# A helical minibinder against class II hydrophobin 3

Class II hydrophobin 3 of *Hypocrea jecorina* belongs to a family of small fungal proteins that assemble at water–air interfaces. The site considered here spans strands and loops rich in leucine, valine and alanine, with a few aspartates among them.

Target sequence: APSSDVNGIIRRANAFCPEGLLYTNPLCCDLDVLGVADVDCVVPPAKPSSCKSFGSVCASIGRKPRCCAVPVAGVALLCTDPIPAI

The starting binder, 92 residues long, meets this site with three helices: SKEKKKKVKKAIKRLKKLFKEELGEEEAKETMKKFKKAKKALEKMVKEEKKKKNPNKDRIEKMEILIYIIDENYPFLPKLKKKLIKKRLLNN

Computed backbone of the complex, before any changes:
Amino acid sequence: APSSDVNGIIRRANAFCPEGLLYTNPLCCDLDVLGVADVDCVVPPAKPSSCKSFGSVCASIGRKPRCCAVPVAGVALLCTDPIPAI
Amino acid sequence: SKEKKKKVKKAIKRLKKLFKEELGEEEAKETMKKFKKAKKALEKMVKEEKKKKNPNKDRIEKMEILIYIIDENYPFLPKLKKKLIKKRLLNN
Repeated sequence: APSSDVNGIIRRANAFCPEGLLYTNPLCCDLDVLGVADVDCVVPPAKPSSCKSFGSVCASIGRKPRCCAVPVAGVALLCTDPIPAI
Repeated sequence: SKEKKKKVKKAIKRLKKLFKEELGEEEAKETMKKFKKAKKALEKMVKEEKKKKNPNKDRIEKMEILIYIIDENYPFLPKLKKKLIKKRLLNN
């Protein structure tokens, strides 16, 4: 699949979320339920520039940074932690 | 509200596709177990929120949307595989 040649970033994908087609949506969420359901999720209010700033942007609105497969109606399914800064 | 229902239907379809294409068999099993537990937790949270003096109606709605999506996807996953096989047999 051609997705492997983009090194964990599809050129329009973010640098904060894991490689692949699953956890592609960066969101700021209030409550996570077992990593499969997150509540009160919004698009980050400022464009994050790095993994460090993704967390700060979400913290500015009292939420945690999450990478989610299926965002919908202020919630999200199949979320994981963003890529940590190295 | 009709726009929200369309988005929820799209989310259900997207989730079913991801289960079929992106998760291995063991990952799908673990995710389904987590969905079952998450549904129970969400139902408890909804019940508790409704008992509050000033319940947050928006949060209740969001949790109920999650419960709905989980229900539509959890019991459907094995049925989806069966439906795809049946469709191939019937569709040429």

All structures and outcomes here are computed predictions, untested by experiment. Each candidate is made from the baseline, the best design so far, and compared with it.

## Helix 3 and the target's aspartates

With Arg59 to His and Leu66 to Ala, predicted binding deteriorates sharply. In the baseline, Arg59 forms salt bridges with target Asp30 and Asp40, while Leu66 rests on target Ala37, Val75 and Leu77. The candidate cannot be placed reliably. Histidine is mostly uncharged and alanine is short, so either edit could remove an anchor. Both are discarded.

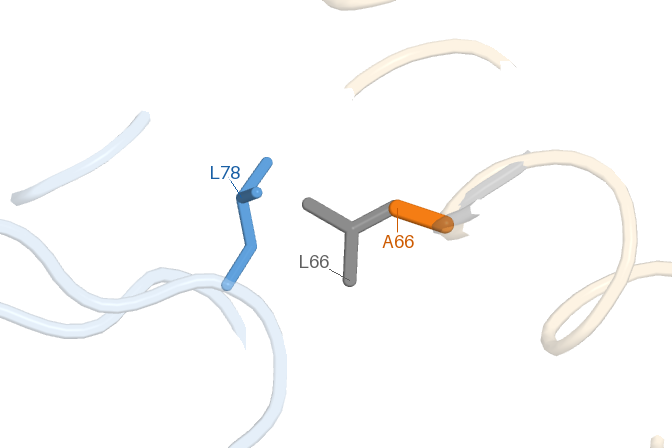
Leu66 to Ala near target Leu78, with the old binder laid onto the new pose, the old side chain gray, the new one orange and the target blue. Only one of the repeated predictions is pictured each time, with dashes for its possible hydrogen bonds; a bond that most other predictions lack is treated as absent in the text.

## Nonpolar contacts along the helices

Binding after Leu18 to Glu and Met45 to Val is predicted to be far worse, and the baseline stands. Leu18 originally meets target Leu22, and Met45 meets target Leu31. No dependable pose emerges, but a carboxylate beside leucine, or a shorter reach from position 45, could be costly.

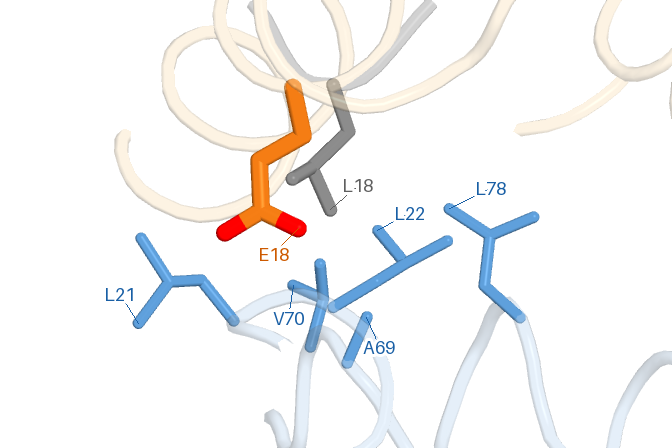
Leu18 to Glu, with target Leu21, Leu22 and Val70.

The computed effect of Leu15 to Met, Ile69 to Met, Lys81 to Glu and Lys83 to Tyr is detrimental, so none is kept. Met15 retains target Val70 and trades Leu78 for Leu77; Met69 adds target Val72 to Leu77. Positions 81 and 83 make no lasting contact. Binder Phe35 loses target Leu77 and Leu78, which may outweigh the gains.

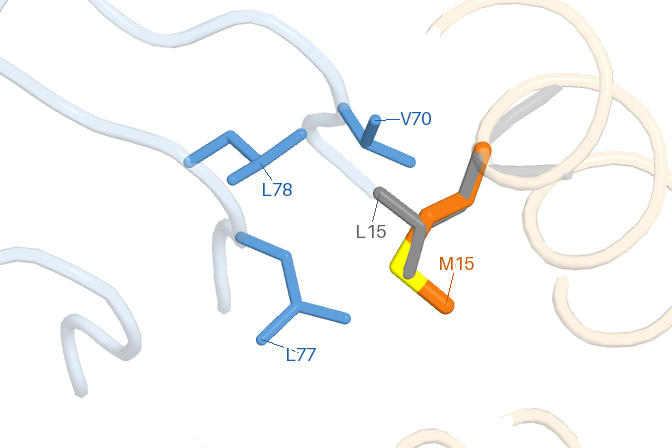
Leu15 to Met, with target Val70, Leu77 and Leu78.

Carrying Lys4 to Arg, Arg14 to Glu, Thr31 to Ile and Ala41 to Val, the binder is expected to bind like the baseline, which stays. Ile31 and Val41 firm up faint contacts with target Leu78 and Val33, respectively. Arg4 still meets target Ala73, but Glu14 nearly releases target Val70. Small gains and losses may cancel.

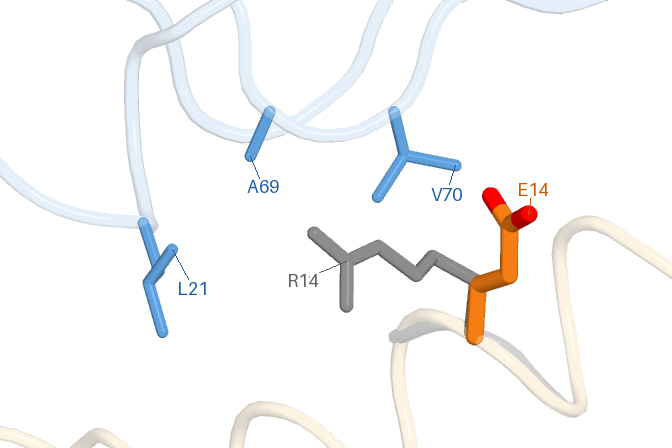
Arg14 to Glu, with target Leu21, Ala69 and Val70.

## Helix 2 and the surface around target Val33

Together, Leu15 to Met, Lys29 to Arg, Ala38 to Leu and Pro78 to Val raise predicted affinity, and this candidate becomes the baseline. Ala38 reaches only target Val33, whereas leucine also covers Val36 and Ala37. Met15 again moves to target Leu77, and binder Phe19 picks up target Leu78. Positions 29 and 78 have no stable partner. Burying more nonpolar surface plausibly helps, though no edit is isolated.

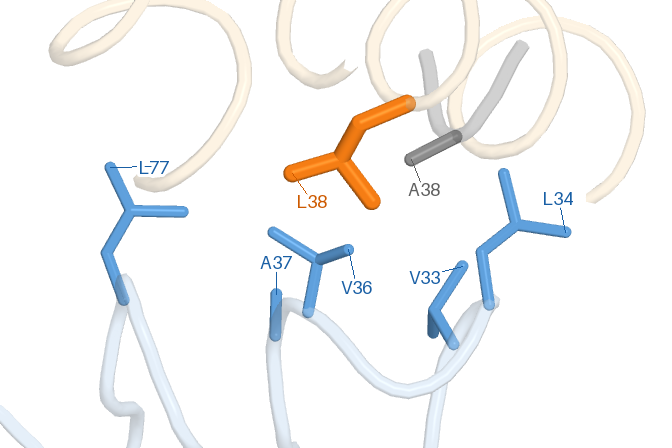
Ala38 to Leu, with target Val33, Val36 and Ala37.

With Lys37 to Arg, Met45 to Leu, Asn54 to Lys and Asn73 to Leu, modelled binding persists essentially unchanged, and the edits are dropped. Leu45 keeps target Val33 but loses Leu31. The others are peripheral: Arg37 grazes target Leu34 as lysine does, Leu73 brushes target Leu77, and Lys54 remains unengaged.

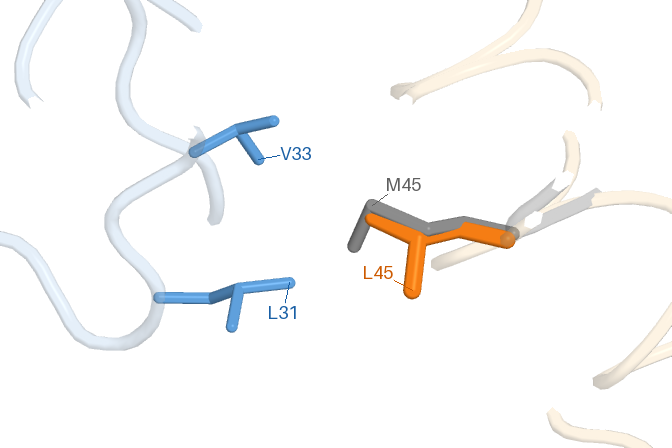
Met45 to Leu, with target Leu31 and Val33.

## The two flanks, at target Val72 and Val33

Predicted binding after Ala11 to Val and Ile65 to Tyr is worse than the baseline's, so neither is kept. Val11 stays on target Val72, and Tyr65 lies against target Val72 and Val75, where isoleucine makes little contact. However, binder Lys4, Lys62 and Leu66 lose target Ala73, Gly74 and Ala37, respectively. The added bulk may displace neighbouring contacts.

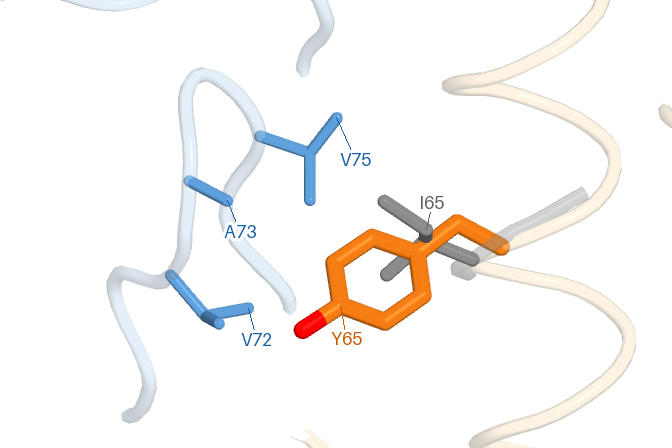
Ile65 to Tyr, with target Val72, Ala73 and Val75.

No appreciable effect on affinity is expected from Lys5 to Arg, Met15 to Leu, Leu38 to Ala and Val78 to Pro. Ala38 only skims the patch that leucine covers, Leu15 returns to target Leu78, and positions 5 and 78 stay unengaged. A new hydrogen bond from binder Arg14 to the backbone of target Ala69 may compensate. The baseline is retained, but these reversals show that neither Met15 nor Leu38 is indispensable.

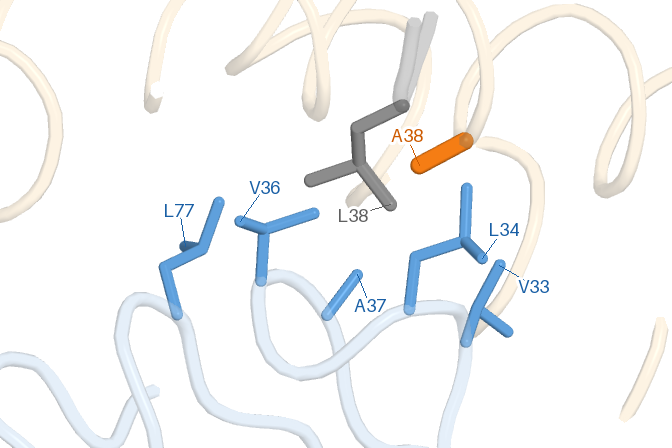
Leu38 to Ala, with target Val33, Leu34 and Val36.

Carrying Arg14 to His and Met45 to Trp, the binder is predicted to match the baseline, which again stays. Position 14 is marginal before and after. Trp45 gives up target Val33 and hardly reaches Leu31, but binder Met63 settles against target Leu31 and Val39, perhaps making up the difference.

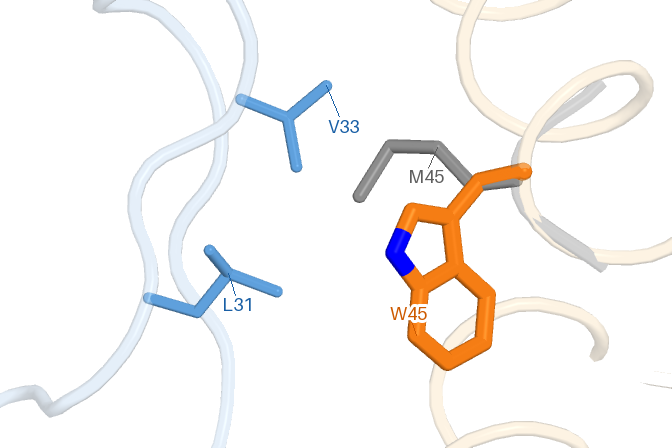
Met45 to Trp, with target Leu31 and Val33.

## Helix 1 and the target's loops

Ala11 to Trp and Met63 to Leu together lower computed affinity greatly and are discarded. Trp11 extends from target Val72 to Ala73, which binder Lys4 loses, while position 63 still only grazes target Val39. Binder Leu66 also loses target Ala37 and Leu77, suggesting that the large ring may pry the surfaces apart.

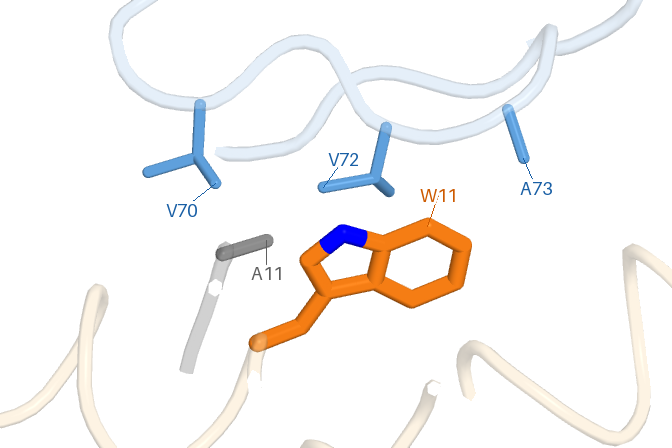
Ala11 to Trp, with target Val70, Val72 and Ala73.

With Arg14 to Glu and Leu18 to Ile, predicted binding deteriorates, and the baseline stands. Position 14 remains marginal, and Ile18 adds target Leu21 to Leu22. The contacts do not explain the decline.

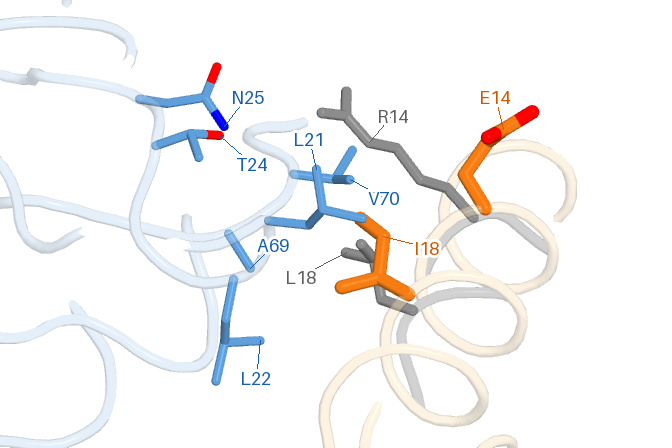
Leu18 to Ile and Arg14 to Glu, with target Leu21, Leu22, Asn25 and Val70.

Binding after Ala11 to Val and Ile65 to Phe is modelled as worse, and both are dropped. Val11 keeps target Val72, while Phe65 spreads over target Val72, Ala73 and Val75. As with tyrosine, binder Lys4 and Lys62 lose loop contacts, which suggests crowding rather than a problem with tyrosine's hydroxyl. Both candidates contain Val11, so either position could be responsible.

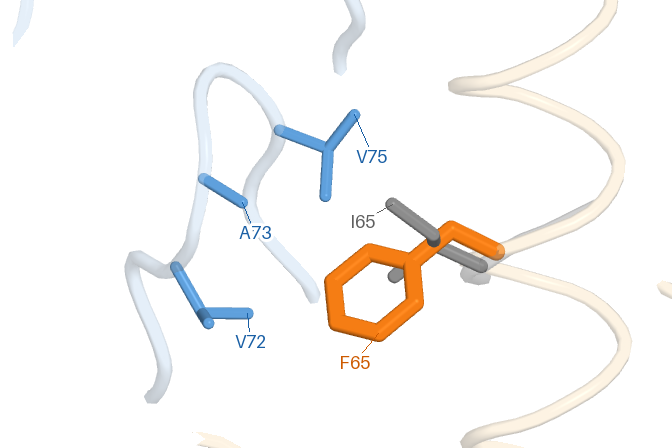
Ile65 to Phe, with target Val72, Ala73 and Val75.

## The strands at target Leu31 and Val39

The predicted effect of Ala41 to Glu and Met63 to Phe is beneficial, and both enter the baseline. Phe63 covers target Leu31 and Val39, where methionine only brushes Val39. Glu41 adds target Val33 to Leu34, presumably through its methylene groups, and binder Ile69 settles on target Leu77. Fuller coverage of these nonpolar side chains is a likely reason.

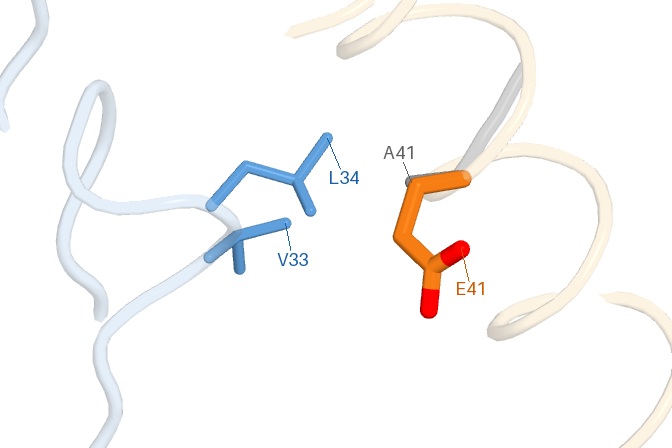
Ala41 to Glu, with target Val33 and Leu34.

Carrying Lys7 to Leu and Leu42 to Tyr, the binder is expected to bind far worse, so the baseline stays. Beforehand, Lys7 skims target Val72 and Leu42 sits against target Val33. The new pose is too uncertain to interpret, although tyrosine may be too large for leucine's place.

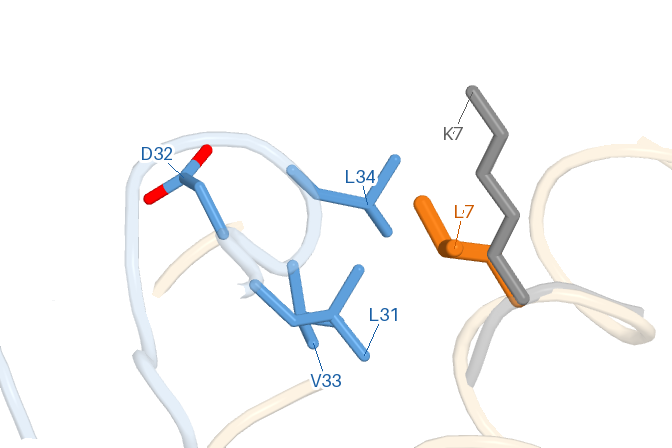
Lys7 to Leu, with the old binder laid onto the new pose and target Leu31, Asp32, Val33 and Leu34.

## Target Leu77 and its surroundings

Lys37 to Arg and Ile69 to Met together raise predicted affinity and are carried forward. Position 37 still only grazes target Leu34. Met69 keeps target Leu77 and also reaches Val72, while binder Ile70 joins it on Leu77. Methionine's flexible reach is a plausible cause, but each edit has appeared earlier in a candidate that brought no gain, so context seems to matter.

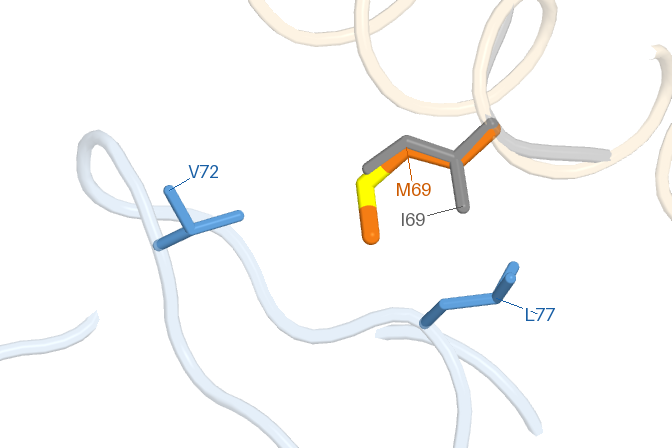
Ile69 to Met, with target Val72 and Leu77.

With Ala11 to Asp and Leu38 to Ile, computed binding deteriorates sharply, and neither is kept. Asp11 remains against target Val72, probably paying to bury a charge without a partner. Ile38 keeps target Val33 and Ala37 but exchanges Val36 for Leu34, which may also contribute.

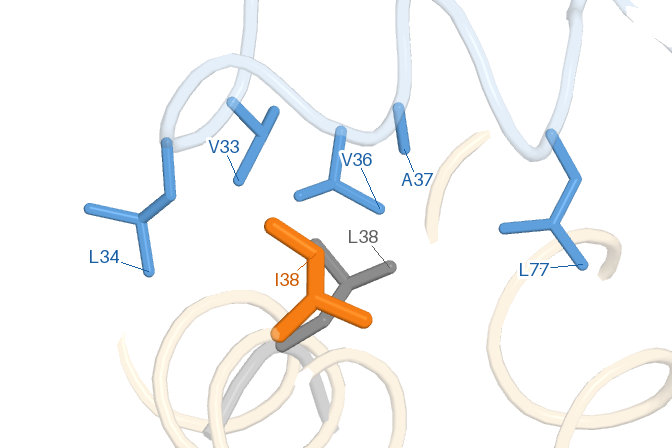
Leu38 to Ile, with target Val33, Leu34, Val36 and Ala37.

Binding after Lys62 to His and Ile70 to Tyr is predicted to be far worse, and both are discarded. In the baseline, Lys62 lies along target Val39 and Val75 and pairs with Asp40, while Ile70 touches target Leu77. The candidate has no trustworthy pose. Histidine would probably forfeit the salt bridge, and tyrosine could crowd target Leu77.

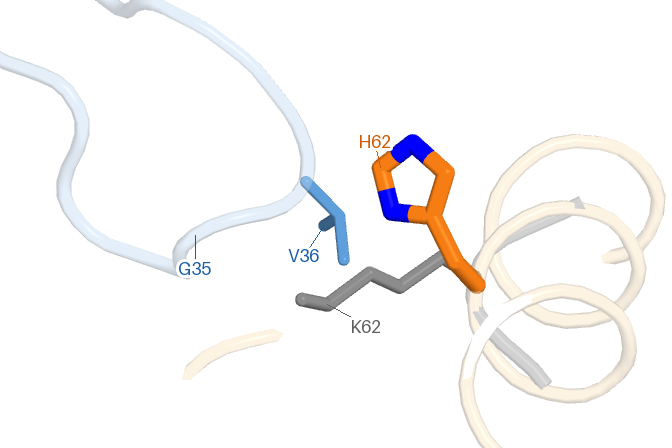
Lys62 to His, with the old binder laid onto the new pose and target Gly35 and Val36.

## The whole interface

The best design carries Leu15 to Met, Lys29 to Arg, Lys37 to Arg, Ala38 to Leu, Ala41 to Glu, Met63 to Phe, Ile69 to Met and Pro78 to Val. It is predicted to bind far better than the starting binder, with a confidently modelled interface.

Final sequence: SKEKKKKVKKAIKRMKKLFKEELGEEEARETMKKFKRLKKELEKMVKEEKKKKNPNKDRIEKFEILIYMIDENYPFLVKLKKKLIKKRLLNN

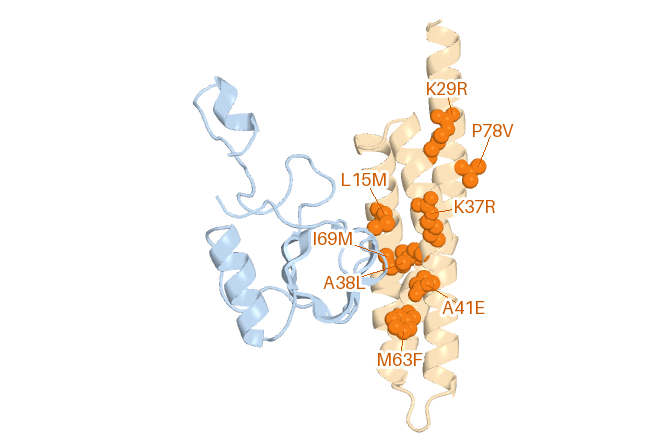
The final complex, with the target pale blue, the binder pale orange and side chains that differ from the start as orange spheres.

The predictions favor a broad nonpolar face, although the grouped edits leave each position's preference an inference. Binder Met15, Phe35, Leu66, Met69 and Ile70 surround target Leu77. Binder Leu38 and Leu42 cover target Val33, Phe63 spans target Leu31 and Val39, and Leu18 meets target Leu22. Beside this face, long, positively charged side chains at positions 59 and 62 complement the target's aspartates. Position 45 tolerates leucine or tryptophan in the combinations tried.

The predictions also favor a small residue at position 11, facing target Val72. They disfavor designs with charge at 11 or 18, aromatic bulk at 42, 65 or 70, a shortened side chain at 66, or histidine in place of either salt-bridging residue.